The surface this binder covered was made mostly of two loops and the C-terminal end of its target, a methylated-DNA--protein-cysteine methyltransferase from Moraxellaceae. The binder was a helical minibinder of 67 residues. All structures and outcomes here are expectations from a computer model, not measurements, and real binding may differ.

Target sequence, possibly a single domain: MITTHYYPPIDLPMITLTVKDGRLLALDWYNDKTAQIFNKLNQHAVFIKQAELKDIDKNQSIALQTTAQLDEYFKGERTVFELPLDLSHGTDFQIKVWQTLCKIPYGHTISYKELASMINKPTAHRACANANGKNLISLIVPCHRVIASDGTLGGYTGGVSIKRILLDLESKNLI

Starting binder: MTPEELAEEIAREARERGLKNAKEVYKLAKEYYEEWVRATGQSDKTPMAYVQQLMRIFNEAYRRLRQ

The predicted pose of the binder on its target:
Amino acid sequence: MITTHYYPPIDLPMITLTVKDGRLLALDWYNDKTAQIFNKLNQHAVFIKQAELKDIDKNQSIALQTTAQLDEYFKGERTVFELPLDLSHGTDFQIKVWQTLCKIPYGHTISYKELASMINKPTAHRACANANGKNLISLIVPCHRVIASDGTLGGYTGGVSIKRILLDLESKNLI
Amino acid sequence: MTPEELAEEIAREARERGLKNAKEVYKLAKEYYEEWVRATGQSDKTPMAYVQQLMRIFNEAYRRLRQ
Repeated sequence: MITTHYYPPIDLPMITLTVKDGRLLALDWYNDKTAQIFNKLNQHAVFIKQAELKDIDKNQSIALQTTAQLDEYFKGERTVFELPLDLSHGTDFQIKVWQTLCKIPYGHTISYKELASMINKPTAHRACANANGKNLISLIVPCHRVIASDGTLGGYTGGVSIKRILLDLESKNLI
Repeated sequence: MTPEELAEEIAREARERGLKNAKEVYKLAKEYYEEWVRATGQSDKTPMAYVQQLMRIFNEAYRRLRQ
């Protein structure tokens, strides 16, 4: 199990990511909340600086692919991530929500109510919002693409300003 | 015509015209997809299902172009 730091090529916070058994386990913005989550998650992870990653094993290969795809995403060159994910830490409901998030196209948004309808549980929008907030793999599982029914952004792990920047980036590079 | 064949046609025209970025290819894909939907009949897609199919076709065309 390895962990590394990724520095976006635009004015955004550092991202921490963790790879285990050749699958991306976690990827998120660094802040006081996520630091606590990563400290617990990464207790037995080997930290490798991004510049020191080599394509010599499954985990480092996936970390290299992840950082390369993030570079392309932030440059507006990538609209779909192609990475192996490990979502197995979630409940059956959480996994269904996260898999459904992955169906939200680049440059588009849905509401929490629409998300609940897409999983055939149209009254469960609060539970969907809770599951959305428990996502460990930001960007690739695109929890930033879900907004409130009134068009307001709601919450986001990295903060509302980052969510706005991501949505504007995707819209600008598509439209 | 299948969505895969449509993506191949989009990629071929994008290459012929020298289109390179996602914005240019998306505009072309949208034109092809709108015409394809009209030609194959009016389907009862929800707005999100329409966007999901358009984006799948666009993403495939863009992937082929970048290879």

Each step made one change to the template, meaning the best design up to that point.

## Step 1: N59Q

N59, on the binder's third helix, hydrogen-bonded to target T79 and rested against V80. When it became glutamine, predicted binding suffered, so the template stayed. The variant could not be placed reliably on the target. Glutamine keeps the amide but adds a methylene, which may have carried the group past its partner.

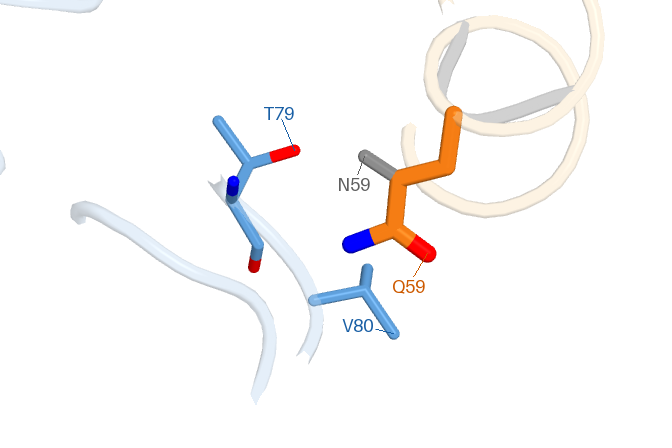
N59Q overlaid on the template's pose, with the old side chain in gray, the new one in orange and target T79 and V80 in blue. The close-ups each come from a single predicted structure, whose polar contacts are dashed; a bond that most other predictions lack is treated as absent in the text.

## Step 2: Q52M

Binder Q52, also on helix 3, hydrogen-bonded to the backbone of target K103 and touched P105. The binder bearing Q52M was predicted to stick far better than the template, and it replaced it.

M52 lay against target K103, P105 and M118. Elsewhere, binder K23 lost a hydrogen bond to the target's I175 backbone, and binder V51 lost contact with P105. A flexible, nonpolar side chain probably suited the proline ring and the lysine's hydrocarbon stem better than an amide, which is costly to take out of water.

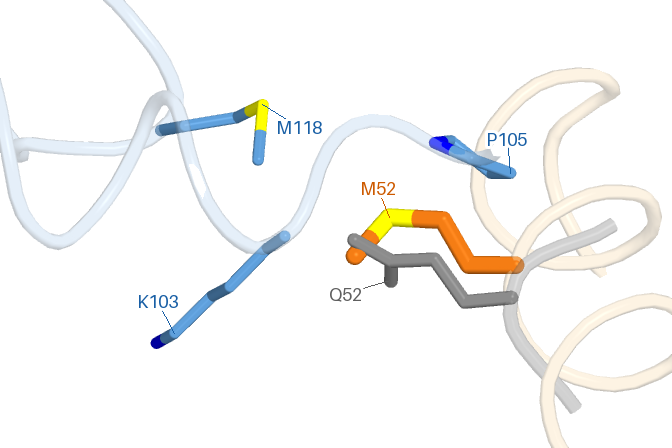
Q52M beside target K103, P105 and M118.

## Step 3: N59S

This change put serine in place of the asparagine that met target T79 and V80. Compared with the template, now carrying M52, the variant showed a large loss of predicted affinity and was dropped. No dependable bound structure emerged. With the longer glutamine also losing, the bond to T79 seemed to need a particular reach.

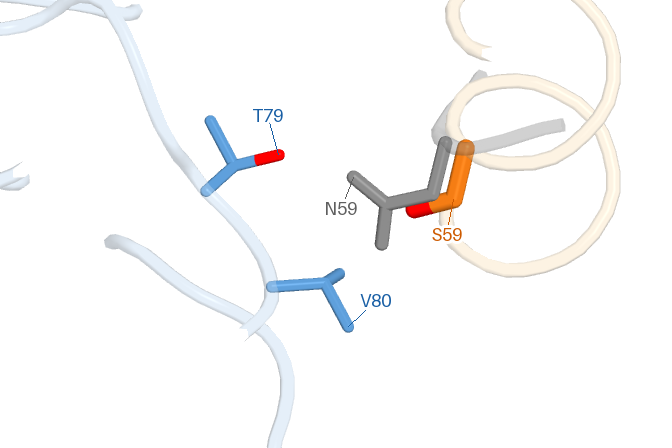
N59S with target T79 and V80.

## Step 4: R56A

Binder R56 sat on helix 3 without any lasting contact with the target. Set against the template, R56A came out better in the prediction and was carried forward. The alanine had no consistent partner either, so the contacts did not explain the gain. Alanine's liking for helices is one possible reason.

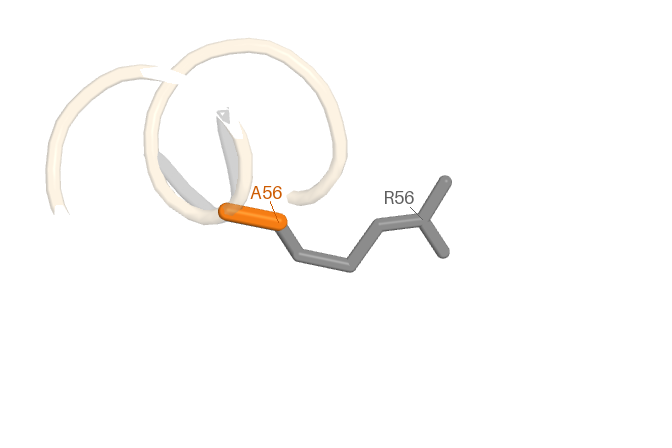
R56A, with no target residue near enough to draw.

## Step 5: F58H

Binder F58, on helix 3, lay against target T79 and L174, linking one loop to the C-terminal end. Relative to the template, F58H was expected to bind far worse and was not kept. The model found no convincing way to dock it. Histidine is smaller and more polar, and probably made a poor partner for the leucine and the threonine's methyl group.

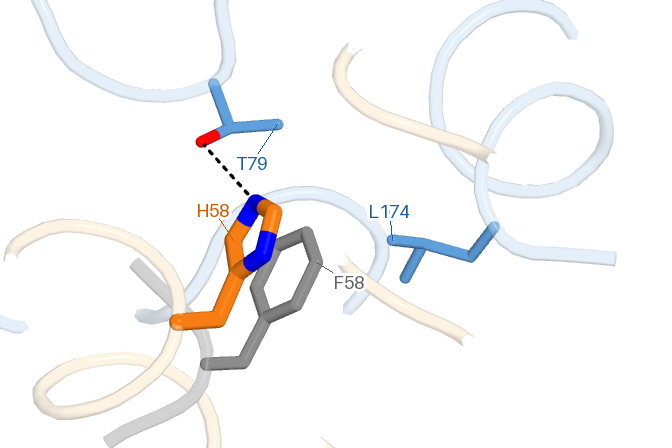
F58H next to target T79 and L174.

## Step 6: K23P

K23, on the binder's second helix, hydrogen-bonded to the backbone of target K172, made a backbone-to-backbone bond with N173 and leaned on L174. What K23P did, basically, was cut predicted binding sharply, so lysine stayed.

P23 touched target N173 and I175 but made neither hydrogen bond. Proline has no backbone NH and no side-chain donor, which likely left it unable to hold the target's tail as lysine had.

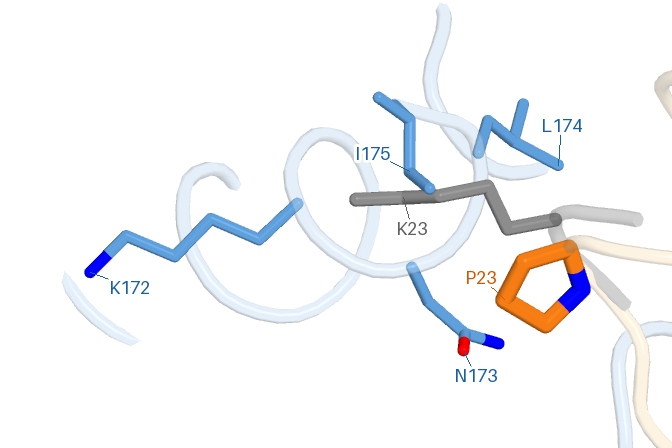
K23P among target K172, N173, L174 and I175.

## Step 7: Y62K

Binder Y62, late in helix 3, hydrogen-bonded to the backbone of target E77 and lay across E77 and T79. With Y62K, modelled binding suffered badly, and the template stood. The variant had no well-defined position on the target. A lysine near a glutamate can look attractive, but this spot apparently depended more on tyrosine's flat ring and its bond to the backbone.

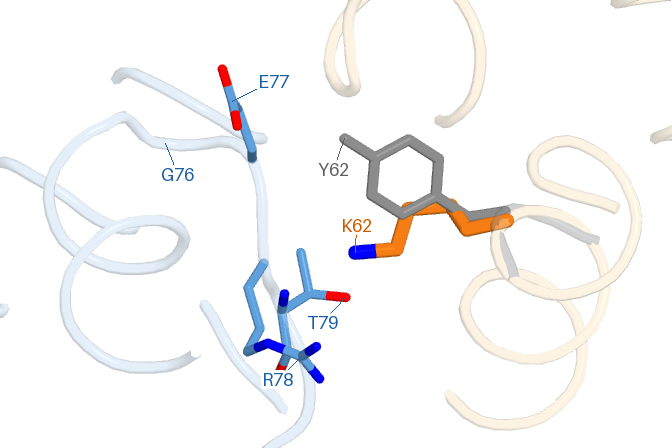
Y62K superimposed on the template's pose, near target G76, E77, R78 and T79.

## Step 8: A22H

Binder A22, on helix 2, only grazed target G76, T79, N173 and L174. The binder bearing A22H was predicted to hold on far more weakly than the template and was set aside. Its placement was too uncertain to read contacts from. Light contact with both the loop and the tail suggested a narrow gap, with room for a methyl group but not a ring.

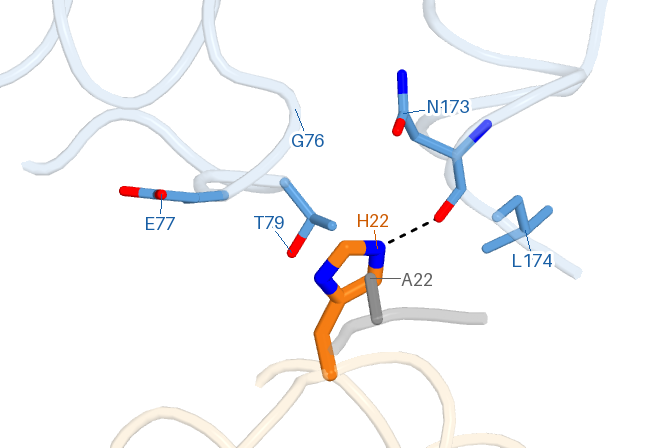
A22H with target G76, E77, T79, N173 and L174.

## Step 9: M55Y

Binder M55, in the middle of helix 3, nestled among target P105, Y106, H108 and L174. In comparison to the template, M55Y showed a steep drop in computed affinity, and methionine was retained. No trustworthy complex came out. Methionine can bend to fit a hollow, whereas tyrosine's rigid ring was probably too bulky for this one.

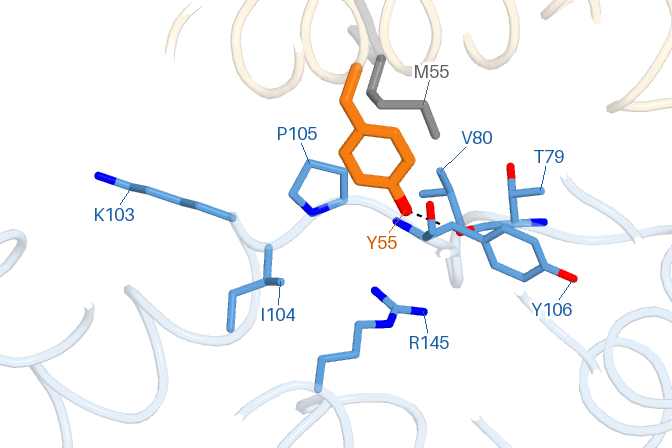
M55Y surrounded by target residues including T79, V80, P105, Y106 and R145.

## Step 10: N21T

Binder N21, in the loop leading into helix 2, made no persistent contact with the target. With the template as reference, N21T was predicted to bind better, and it joined M52 and A56 in the new template. T21 formed no regular contact either, leaving the gain unexplained by the interface. It may have helped position the start of helix 2, where A22 and K23 sat.

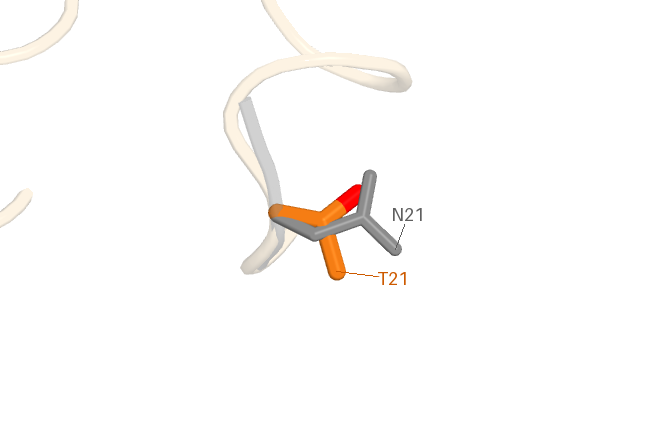
N21T, with no target residue within drawing distance.

## Step 11: F58W

Here tryptophan replaced the phenylalanine that spanned target T79 and L174. Relative to the template, the expectation was much weaker binding, so F58 remained. The variant did not settle into a credible bound arrangement. Taken with histidine, this suggested that being aromatic was not enough, and that the ring's size and shape mattered too.

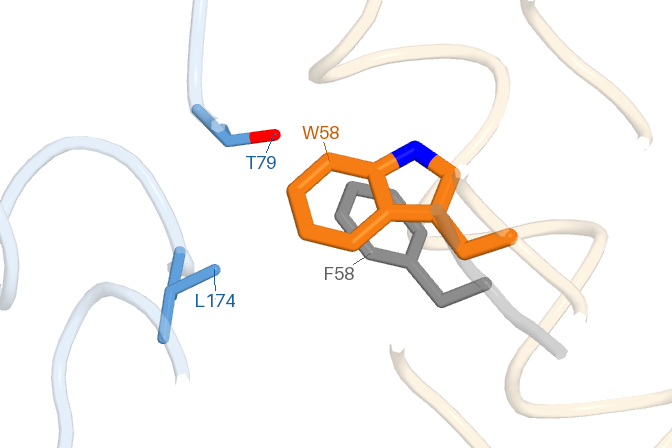
F58W beside target T79 and L174.

## Step 12: K23Y

In this template, binder K23 still bonded to the backbones of target K172 and N173, and it touched both L174 and I175. What K23Y did was greatly reduce modelled binding, and it was discarded. Its contacts could not be assigned with confidence. Unlike proline, tyrosine keeps the backbone NH, so lysine's slender, positively charged side chain probably mattered in its own right.

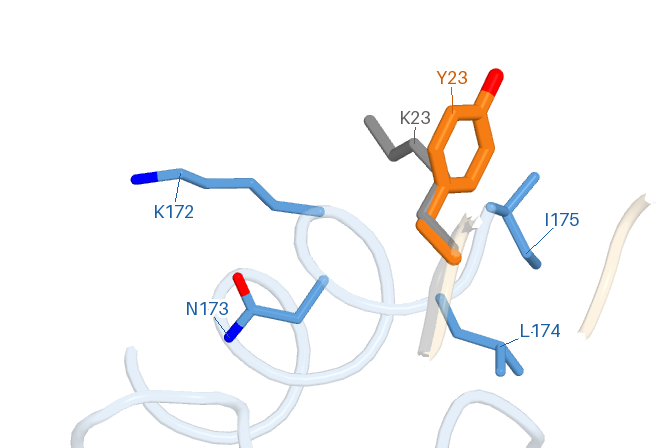
K23Y laid onto the template's pose, with target K172, N173, L174 and I175.

## Step 13: R66K

Binder R66, at the end of helix 3, formed a salt bridge with target E72 and a hydrogen bond to the E77 backbone, while sitting near the like charge of R78. As for R66K, predicted binding was about the same, and the template kept arginine.

K66 held the bond to E77 but lost both the salt bridge and the close approach to R78. The lost attraction and the relieved repulsion may have roughly cancelled.

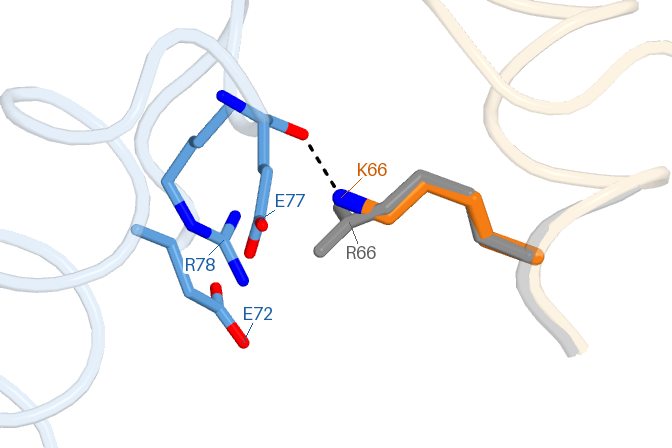
R66K with target E72, E77 and R78.

## Step 14: F58Q

This change swapped the binder ring lying on target T79 and L174 for a glutamine. The resulting binder was expected to stick far less well than the template and went no further. The prediction gave it no clear seat on the target. Like the other replacements here, a polar amide presumably could not reproduce phenylalanine's close nonpolar fit.

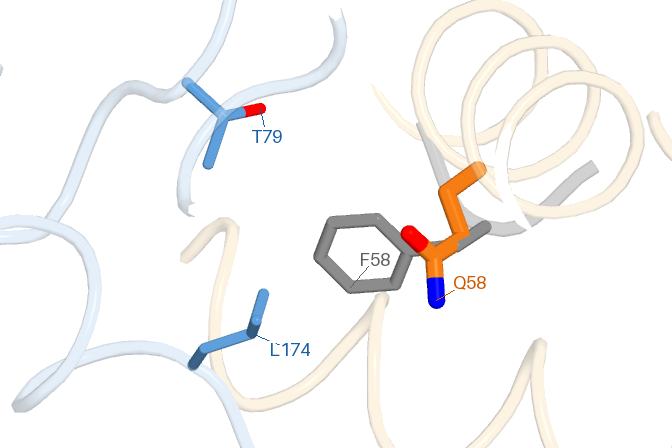
F58Q near target T79 and L174.

## Step 15: V51A

Binder V51, on helix 3, pressed against target H108. Compared with the template, V51A showed a large loss of predicted affinity, so valine stayed.

A51 still touched H108, but other contacts shifted. Binder K23 traded its bond to the target's K172 backbone for one to the I175 backbone, and binder M48 picked up target P105. Both K23 and F58 came off target L174. Valine's bulk may have propped the binder at an angle that kept L174 engaged.

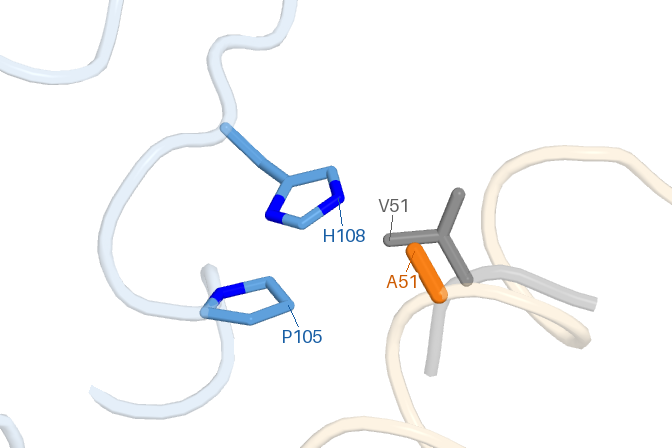
V51A alongside target P105 and H108.

## Step 16: M55E

Glutamate took the place of the methionine tucked among target P105, Y106, H108 and L174. Against the template, the computed result was far worse, and the change was rejected. No reliable binding mode was found. Burying a charge among these largely nonpolar groups was likely costly, and together with tyrosine this pointed to a site selective for both shape and polarity.

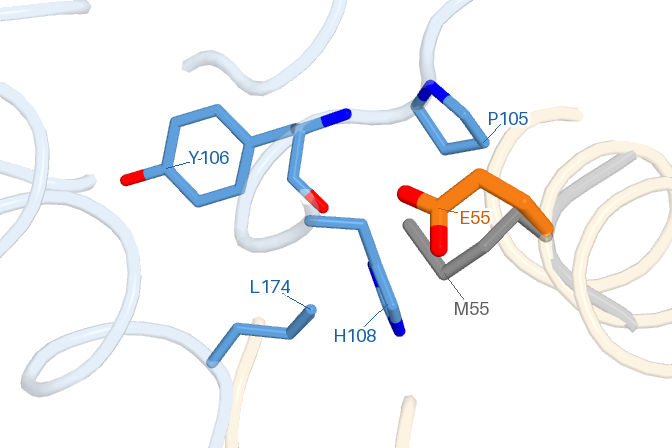
M55E overlaid on the template's pose, among target P105, Y106, H108 and L174.

## Step 17: N59H

Histidine replaced the asparagine that bonded to target T79 and touched V80. Relative to the template, N59H was predicted to bind much more weakly and was not adopted. Where it would sit remained unclear. Histidine can form hydrogen bonds, as can glutamine and serine, so asparagine's length and geometry were probably what counted.

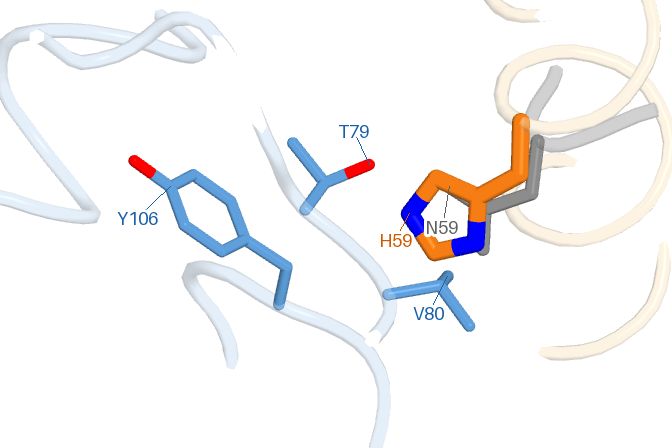
N59H with target T79, V80 and Y106.

## Step 18: A22K

Lysine replaced the alanine that brushed target G76, T79, N173 and L174. In short, A22K reduced expected binding severely, and the template was unchanged. The model could not place this variant with any certainty. A flexible chain had fared as poorly as histidine's ring, consistent with a lack of room.

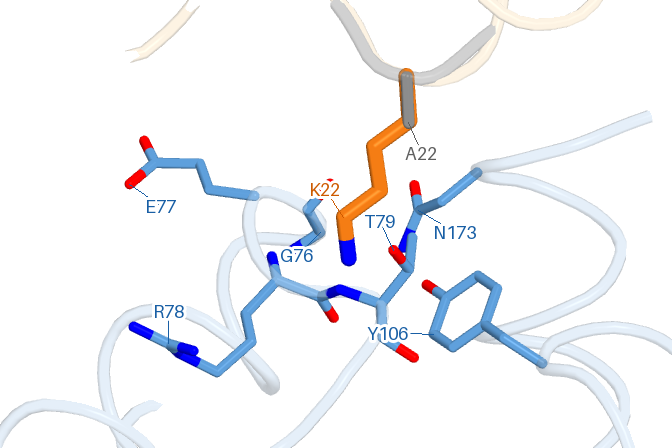
A22K superimposed on the template's pose, near target G76, E77, R78, T79, Y106 and N173.

## The best design and what the target wanted

The best design carried N21T, Q52M and R56A, and it was predicted to bind far better than the start, with a confidently modelled interface.

Final binder: MTPEELAEEIAREARERGLKTAKEVYKLAKEYYEEWVRATGQSDKTPMAYVMQLMAIFNEAYRRLRQ

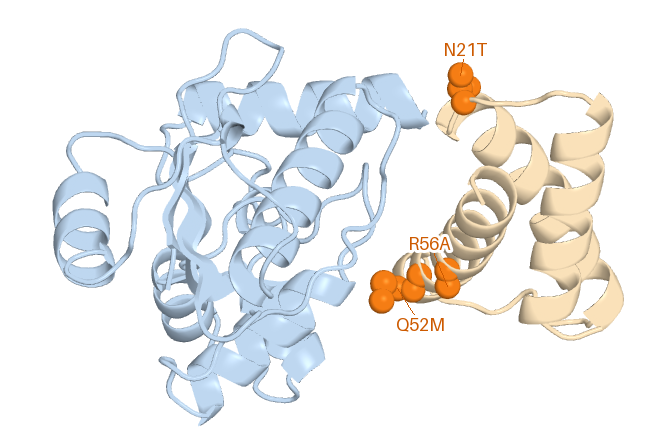
The whole final complex, with the target in pale blue, the binder in pale orange and the side chains changed by N21T, Q52M and R56A as orange spheres.

The predictions favored a closely fitted, nonpolar face on binder helix 3. M52 covered target K103 and P105, V51 met H108, and M55 sat among P105, Y106, H108 and L174, while F58 joined T79 to L174. Binder Y26 also touched L174, and binder M48 reached target I110 and E114, though neither Y26 nor M48 was varied.

Around that face, they favored specific hydrogen-bonding residues: asparagine at binder position 59 for target T79, tyrosine at 62 for the E77 backbone, and lysine at 23 for the backbone of the target's tail. Position 66 accepted arginine or lysine, and T21 and A56 helped without steady contact.

The things to avoid, by these predictions, were bulk at binder position 22, trimming 51 to alanine, a large ring or negative charge at 55, a bigger or more polar residue at 58, and changes that disturbed the hydrogen bonds at 23, 59 and 62.